# Tuning an antibody Fv against a bacterial DUF1488 domain

This site on a bacterial DUF1488 domain-containing protein poses a mixed chemical problem. Its strands display aliphatic and aromatic side chains right beside charged ones, and a neighbouring loop is strongly acidic. A binder has to cover the greasy surface while leaving the polar groups either solvated or paired.

Target sequence: MNQAIIFTDREEWDPIRHGVVCMAQVNGFQIYCCVAAQTLSDRYGSAAEPEQYIALFRQHRWDLEDELEQAILDEAFEDDGWVVI

Starting Fv: VH: EVQLVESGGGLVQPGGSLRLSCAASGFGVSSFIMNWVRQAPGKGLEWVGEITSKTAGGTTHYAESVKGRFTISRDDSKNSLYLQMNSLKTEDTAVYYCARNDVLMSPLYRDQLQQPPWGQGTTVTVSS VL: DIVMTQTPLSLSVTPGQPASISCKSSQSLLYGFGTILLNWVLQKPGQSPQRLIYEVSNRNSGVPDRFSGSGSGTDFTLKISRVEAEDVGVYYCMQILNGLTFGQGTKLEIK

Modelled complex:
């Protein structure tokens, strides 16, 4: 499928989802994405503060966005329409 | 269709224990923050506690009035939420509701927010 | 903890007249992507609570358009443009940002 998936370059800590959230645009539609704090800790080392999780996301952005993109292509949406890794 | 059905209420003496269940259908409880809310006779709605989504760690938080006495759990295989109530007091007498926290849904799914996020409630009476 | 404060706590309205309920949160309810996590709930006599308004101003399906919500920052308002007998009950504002906390409720009665 030849659809443009474009991630914004804004990311935020989300205390409700306990993760780093960002947004992708797919043909003008917004898809909300979250990388769980547990995922960041499991892959890249323990963190405890939001700033640390944000830093891990930024350090590994390309790999994380590739994974989120693949989840979008696989239509792996949660019941609330978010993509969560 | 989204549905939440509470059960397990009843009459219990002070100091006793009771376990409430909430069976969900039409959505997966693991994807949402799930809550217990109660309403004492003639009183307003009071939050009891929550369990976060699976990806947020499945952690629990409680109102101060029940902390240390109540425990929330979730069984994803049965799509059910539970409230274990210990050391019950007369002020715990209430109708107990489970409720889905409808944290912002994706714009593509927003129109699916047509179903009520509350169950019908189950009554707990704590008296001698 | 986020405290929700409603005024008035009781409201007696002549049928056909407007009604207004105010709600104030102790802190911002802003969530990511510019969303404000403030809902309005009605509990009719003998019934379970039902959501009327989500995210400040969005009506649930089946809610008449005489109900409207507005607000910004920490100050929110629910308005009923023309009260009808079926509108009796207790109205709660609630936040869903951190737990579910409720205002004290506003009991609406017909005069």
């Amino acid at each position: 499928m030849n659809q443009a998936i474009i991630f914004t370059d804004r990311e935020e800590w989300d205390p409700i989802r306990h993760g780093v959230v960002c947004m992708a645009q797919v043909n003008g539609f917004q898809i909300y994405c979250c990388v769980a704090a547990q995922t960041l800790s499991d892959r890249y080392g323990s963190a405890a503060e939001p700033e640390q999780y944000i830093a891990l996301f930024r350090q590994h952005r390309w790999d994380l966005e590739d994974e989120l993109e693949q989840a979008i292509l696989d239509e792996a949406f949660e019941d609330d329409g978010w993509v969560v890794i | 269709e989204v549905q939440l059905v509470e059960s397990g209420g009843g009459l219990v003496q002070p100091g006793g224990s009771l376990r409430l269940s909430c069976a969900a259908s039409g959505f997966g409880v693991s994807s949402f923050i799930m809550n217990w809310v109660r309403q004492a006779p003639g009183k307003g709605l009071e939050w009891v506690g929550e369990i976060t989504s699976k990806t947020a760690g499945g952690t629990t938080h409680y109102a101060e009035s029940v902390k240390g006495r109540f425990t929330i759990s979730r069984d994803d295989s049965k799509n059910s939420l539970y409230l274990q109530m210990n050391s019950l007091k007369t002020e715990d007498t209430a109708v107990y509701y489970c409720a889905r926290n409808d944290v912002l849904m994706s714009p593509l799914y927003r129109d699916q927010l047509q179903q009520p996020p509350w169950g019908q409630g189950t009554t707990v009476t704590v008296s001698s | 903890d986020i405290v929700m404060t409603q005024t008035p706590l009781s409201l007696s309205v002549t049928p056909g007249q407007p009604a207004s309920i105010s709600c104030k949160s102790s802190q911002s309810l802003l969530y990511g992507f510019g969303t404000i996590l403030l809902n309005w709930v009605l509990q009719k006599p003998g019934q379970s609570p039902q959501r009327l308004i989500y995210e400040v101003s969005n009506r649930n399906s089946g809610v008449p358009d005489r109900f409207s919500g507005s607000g910004s920052g920490t100050d929110f308002t629910l308005k009923i443009s023309r009260v009808e007998a079926e509108d009796v009950g207790v109205y709660y504002c609630m936040q869903i940002l951190n737990g579910l906390t409720f205002g004290q409720g506003t009991k609406l009665e017909i005069k």

All structures and outcomes here were computed rather than measured, so real binding may differ. Binder residues are marked HC (heavy chain) or LC (light chain), and unmarked residues belong to the target. Numbering is sequential along each chain, with no antibody scheme applied. Each mutant was built on, and compared with, the best design so far.

## 1. LC F33I

LC F33, in CDR-L1, lay against target V21, C22, Y32 and W82. Changing it to isoleucine was predicted to be harmful, and the starting design was kept. The mutant could not be placed reliably on the target, so its contacts were unknown. A shorter, branched side chain may have been unable to span the surface covered by the ring.

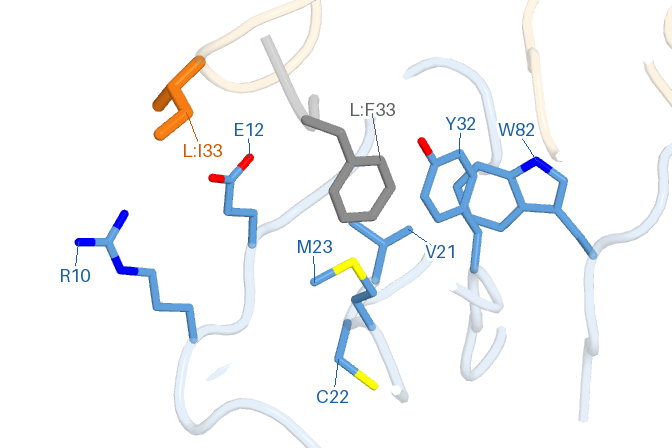
LC F33I laid onto the earlier pose near target V21, C22, Y32 and W82, with the old side chain gray, the new one orange and target residues blue. In every panel, a dashed line is a polar contact in that particular model; only those that persist from model to model count as bonds in the text.

## 2. HC Y109A and LC I96N

HC Y109, in CDR-H3, rested on target G81, while LC I96, in CDR-L3, had no consistent partner. Predicted binding was greatly improved, and both mutations were carried forward.

HC A109 sat against D80, and LC N96 still made no steady contact. Nearby, HC L108 gained F77 while HC P107 lost its packing on Y32. Removing the bulky tyrosine may have let CDR-H3 settle against the acidic loop, but neither mutation was tested alone, so neither can take the credit.

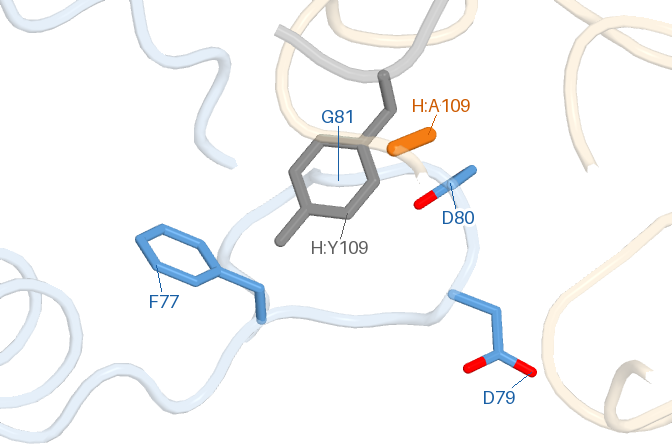
HC Y109A beside target F77, D79, D80 and G81.

## 3. HC V103L and HC A109N

In CDR-H3, HC V103 touched target I16 and hydrogen-bonded through its backbone to R17, and HC A109 touched D80. This mutant ranked lower and was dropped. The leucine kept I16 but lost the R17 bond, the asparagine only grazed D79 through G81, and HC L104 lost its packing on W82. The larger side chains may have nudged the loop out of position.

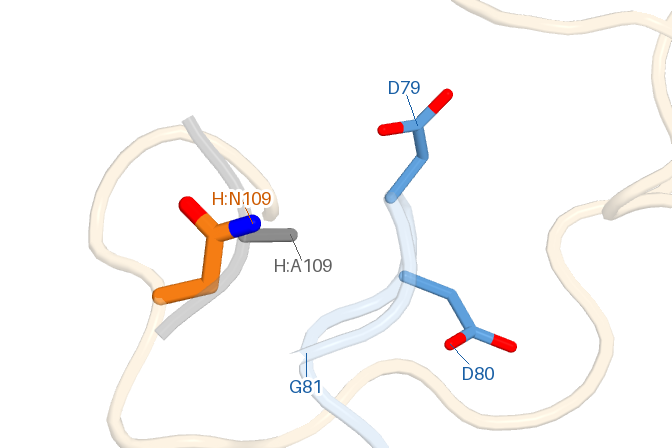
HC A109N near target D79, D80 and G81.

## 4. HC L104F

HC L104, in CDR-H3, nestled against target Y32 and W82, with a backbone hydrogen bond to W82. Phenylalanine was expected to reduce affinity sharply and was not kept. It made the same contacts, so they did not explain the result. Possibly the larger, rigid ring fitted that space only with strain.

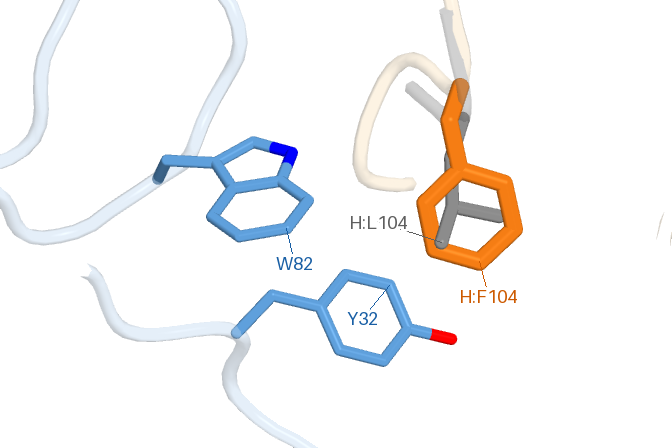
HC L104F next to target Y32 and W82.

## 5. HC V103I and LC F33K

HC V103 engaged target I16 and R17. In the best design so far, LC F33 covered V21, C22, M23, Y32 and W82, and its backbone bonded to E12. The double mutant ranked far lower and was discarded. No dependable pose emerged. The cost of putting a charged lysine on a nonpolar patch was a plausible cause, although the isoleucine's share could not be separated.

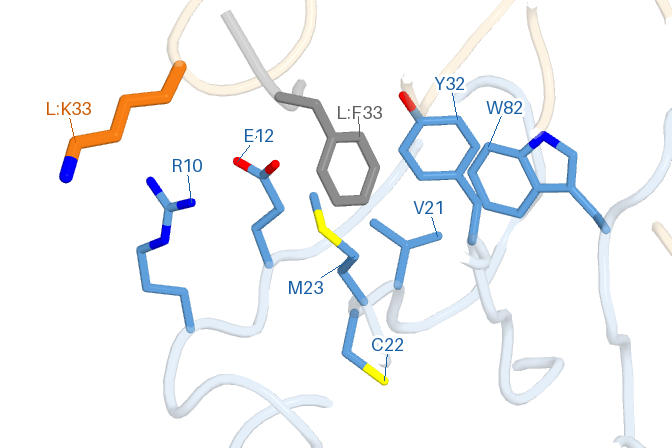
LC F33K superimposed on the earlier pose, with target V21, M23, Y32 and W82.

## 6. LC Y31N and LC G32Y

In CDR-L1, LC Y31 hydrogen-bonded to target D14 and leaned on D14 and I16, while LC G32 just brushed E12. Together the mutations were predicted to be very harmful, and neither was retained. The binding geometry was uncertain. Asparagine may have lacked the reach of the old ring, or the new tyrosine may have been too large for its position.

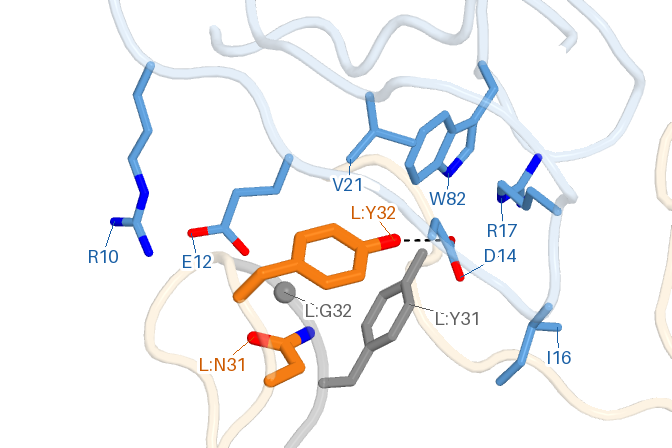
LC Y31N and LC G32Y with target E12, D14, I16 and V21.

## 7. HC A56T and HC S106P

HC A56, in CDR-H2, touched target R17. HC S106, in CDR-H3, shared a main-chain hydrogen bond with D80, and it both touched G81 and bonded to its backbone. Predicted binding was reduced, so the pair was dropped.

Threonine kept R17, and proline met Y32 and G81 but made neither hydrogen bond. HC L108 lost I31 and F77, and LC F33 lost W82, although HC S31 gained D79 and LC L97 gained I16. Proline has no amide hydrogen and restricts the backbone, which probably disturbed the pairing with the acidic loop.

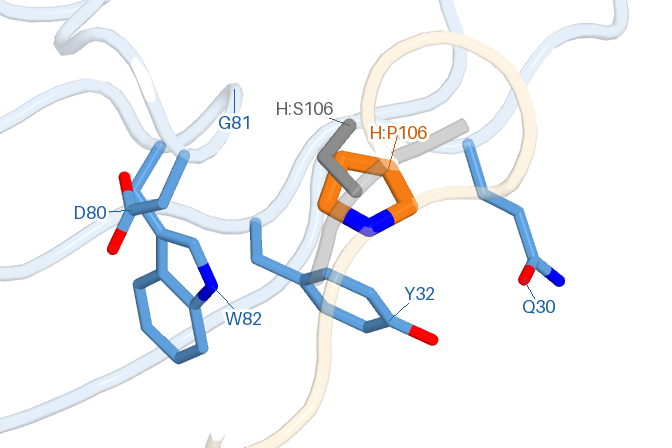
HC S106P among target Y32, D80, G81 and W82.

## 8. HC S106R and HC P107Q

HC S106 paired with target D80 and G81, while HC P107 only skimmed Y32. A large loss of affinity was predicted, and the mutant was set aside. Arginine kept the D80 main-chain bond and touched F77 and G81, but the bond to G81 disappeared. Glutamine found no steady partner, and HC L108 again lost I31 and F77. Arginine may have displaced that leucine, and removing proline may have loosened the loop.

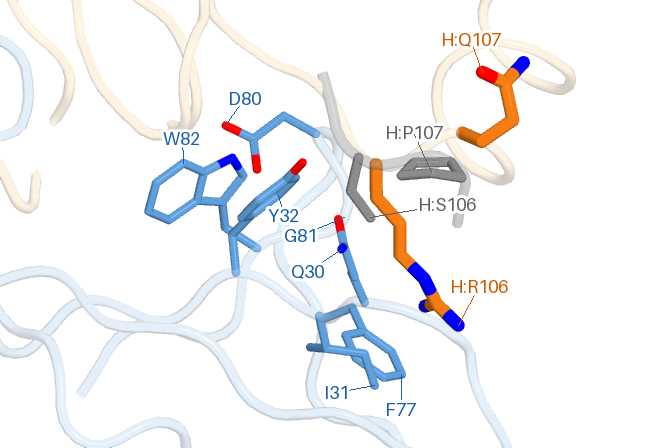
HC S106R and HC P107Q with target Y32, F77, D80 and G81.

## 9. HC S31G and LC L97Y

HC S31, in CDR-H1, hydrogen-bonded to target E78, and LC L97, in CDR-L3, hardly reached I16. The combination ranked lower and was not kept. Glycine lost the E78 bond and merely brushed D80, while tyrosine made only glancing contact with P15 and I16. A polar interaction seemed to have been given up for little in return.

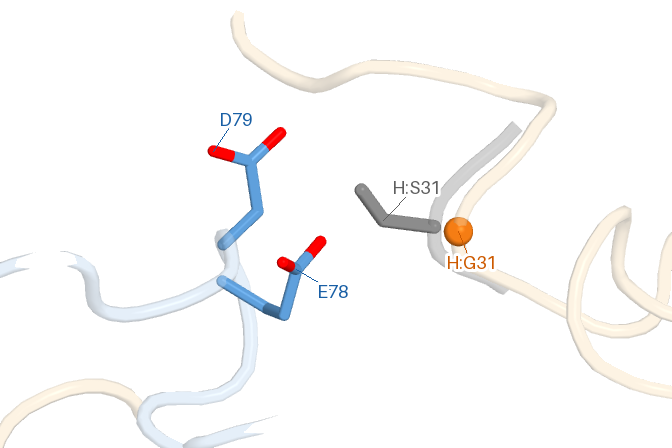
HC S31G beside target E78 and D79.

## 10. LC F33Y

This mutation added a hydroxyl to the LC F33 ring, which lay on target V21, C22, M23, Y32 and W82. It was predicted to be strongly harmful, so phenylalanine stayed. With no trustworthy pose, there were no contacts to interpret. The patch may have offered neither room nor a partner for a polar group at the ring's tip.

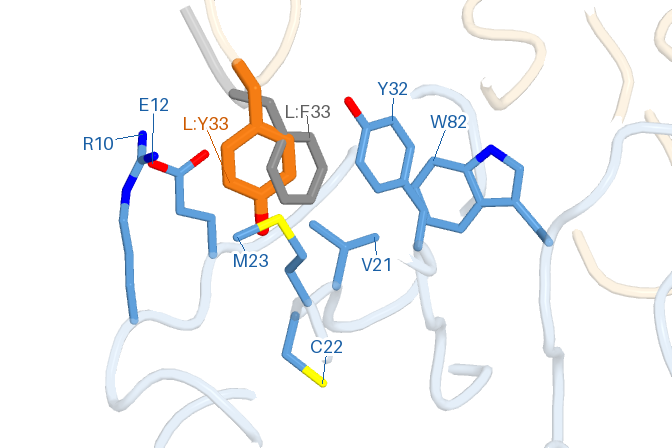
LC F33Y overlaid on the earlier pose near target V21, C22, M23, Y32 and W82.

## 11. LC G32V

LC G32, having no side chain, made only marginal contact with target E12. Valine was expected to enhance affinity, and this mutant became the best design so far. The new side chain packed against E12, D14 and V21. As the sole mutation it accounted for the gain, probably by filling a gap over the target's strands, between the binder's aromatic residues LC Y31 and LC F33.

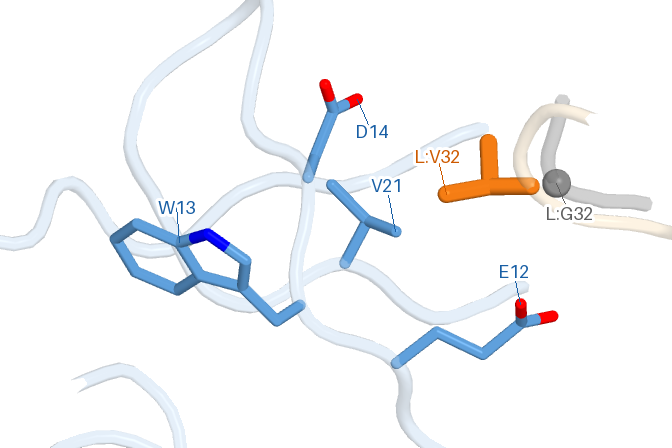
LC G32V with target E12, W13, D14 and V21.

## 12. LC F33R

Arginine replaced LC F33, which still covered target V21 through M23, Y32 and W82 and bonded to E12. Predicted binding fell steeply, and the mutation was rejected. Arginine kept the E12 backbone bond and the Y32 contact and added a hydrogen bond to the C22 backbone, but the remaining packing vanished. The new bond apparently could not repay the lost nonpolar burial.

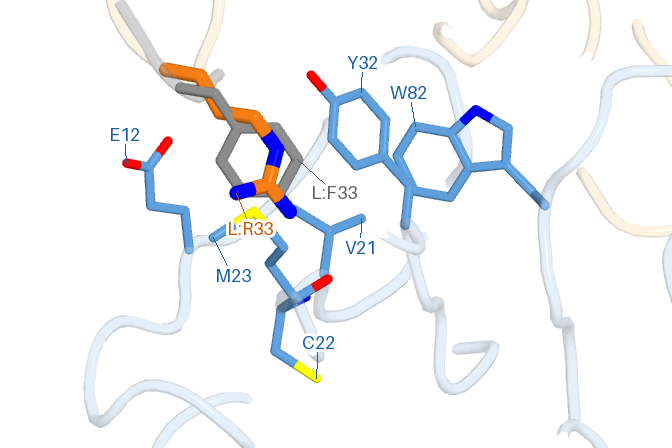
LC F33R near target E12, C22, Y32 and W82.

## 13. HC L108I

HC L108, in CDR-H3, rested on target F77. With isoleucine, predicted binding was essentially unchanged, so leucine was retained. The isomer touched I31 as well as F77. This position seemed tolerant of either branching pattern, and an added contact did not automatically bring a benefit.

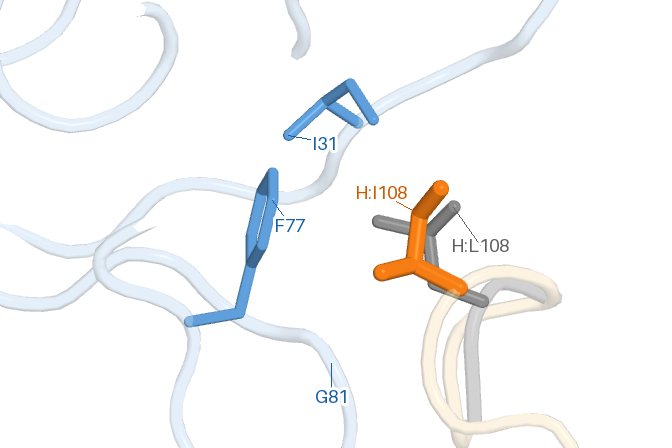
HC L108I beside target I31, F77 and G81.

## 14. HC F32N and LC F33V

HC F32, in CDR-H1, lay across target D79 and D80, and LC F33 occupied the patch around V21 and W82. The mutant ranked far lower and went no further.

Asparagine had no steady contact, and valine reached only Y32. Elsewhere, the backbone bonds from HC G28 to D79 and from HC V103 to R17 were lost, along with the HC T55 contact on V84. Removing rings from both chains probably loosened the whole interface.

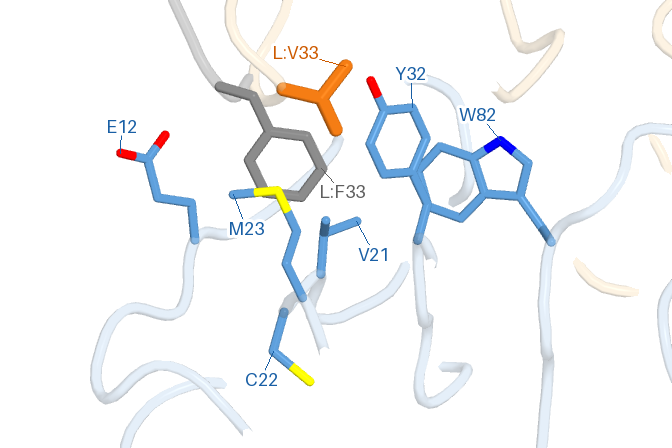
LC F33V with target V21, M23, Y32 and W82.

## 15. HC G28N and LC Y31R

The backbone of HC G28, in CDR-H1, bonded to target D79. LC Y31 packed against D14 and I16 and by now hydrogen-bonded to both D14 and R17. These mutations were expected to reduce affinity greatly and were dropped.

Asparagine still bonded to D79, and HC S31 joined it. Arginine kept I16 and formed a salt bridge with D14, but sat close to the positive R17. HC T55, HC A56 and HC V103 lost their packing on V84, R17 and I16, respectively. Repulsion may have offset the salt bridge, though the arginine was not tested alone.

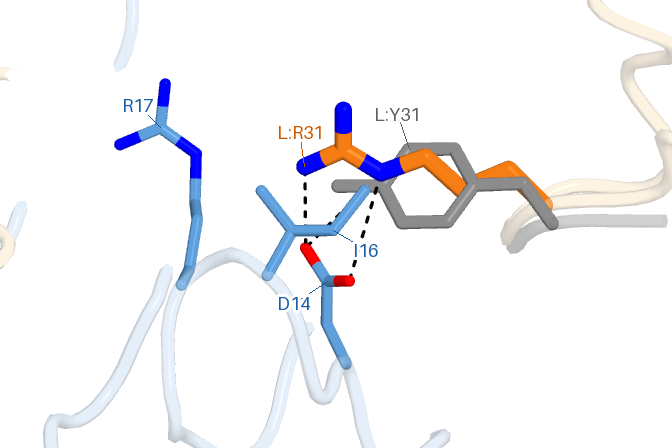
LC Y31R next to target D14, I16 and R17.

## 16. HC L104T and LC L97T

HC L104 sat against target Y32 and W82, while LC L97 grazed I16. The pair of threonines was predicted to be harmful and was not adopted.

HC T104 kept the W82 backbone bond but traded the aromatic packing for contact with R17 and a hydrogen bond to D80. LC T97 remained marginal. HC S106 gained Y32 and a further bond to the D80 backbone, while HC V103 and LC Y31 lost their bonds to R17. The new polar contacts seemed a poor substitute for leucine's fit.

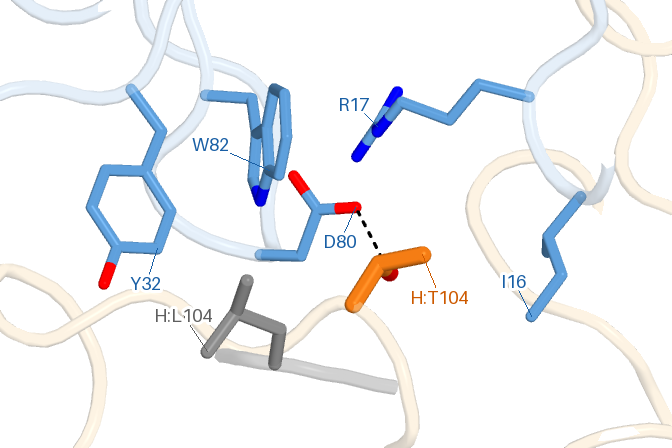
HC L104T among target R17, Y32, D80 and W82.

## 17. HC S106G and LC F33Y

HC S106 bonded to the main chain of target D80 and touched G81, and LC F33 held its nonpolar patch and the E12 bond. This mutant ranked much lower and was discarded. Glycine kept the D80 bond but lost G81, and HC P107 gained F29. Tyrosine kept V21, M23 and Y32 but lost E12, C22 and W82. Since LC F33Y alone had ranked far lower, it probably explained much of the drop.

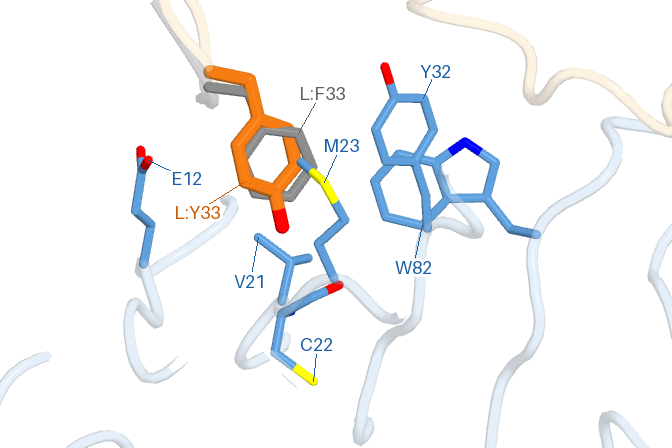
LC F33Y with target E12, V21, C22, M23, Y32 and W82.

## The best design and what this target wants

Mutant 11, carrying HC Y109A, LC I96N and LC G32V, was the best overall. It ranked far higher than the start, and its interface was predicted with confidence.

Final sequence: VH: EVQLVESGGGLVQPGGSLRLSCAASGFGVSSFIMNWVRQAPGKGLEWVGEITSKTAGGTTHYAESVKGRFTISRDDSKNSLYLQMNSLKTEDTAVYYCARNDVLMSPLARDQLQQPPWGQGTTVTVSS VL: DIVMTQTPLSLSVTPGQPASISCKSSQSLLYVFGTILLNWVLQKPGQSPQRLIYEVSNRNSGVPDRFSGSGSGTDFTLKISRVEAEDVGVYYCMQNLNGLTFGQGTKLEIK

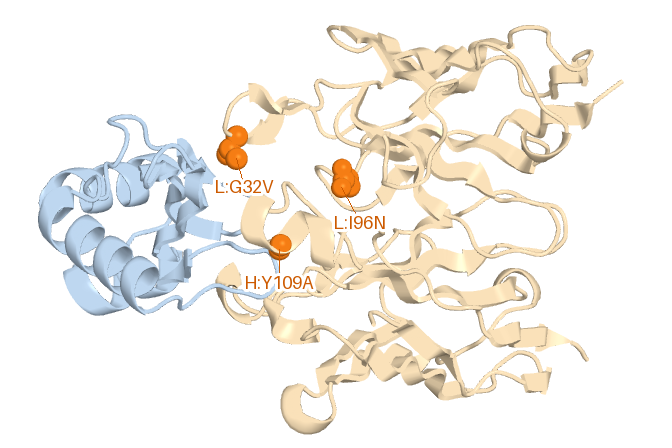
The whole final complex, with the target pale blue, the binder pale orange and side chains that differ from the start as orange spheres.

In CDR-L1, the predictions favored phenylalanine at LC 33, lying on target V21, C22, M23, Y32 and W82. Aliphatic, charged and hydroxylated replacements all ranked lower. They also favored a compact valine at LC 32, and a tyrosine at LC 31, whose neutral hydroxyl could serve both D14 and R17.

In CDR-H3, they favored valine at HC 103 against I16, leucine at HC 104 against Y32 and W82, and serine at HC 106 with its backbone paired to D80. Either leucine or isoleucine suited HC 108. Alanine at HC 109 was favored in company with asparagine at LC 96. In CDR-H1, HC G28, HC S31 and HC F32 held the acidic loop without any positive charge. Among all these positions, only LC 32, LC 33, HC 104 and HC 108 were changed singly, so the other preferences were less certain.

Overall, the predictions favored snug, uncharged side chains and intact backbone hydrogen bonds. They argued against polar groups on the nonpolar patch, extra bulk at HC 104 and, more tentatively, proline at HC 106 or a positive charge beside R17.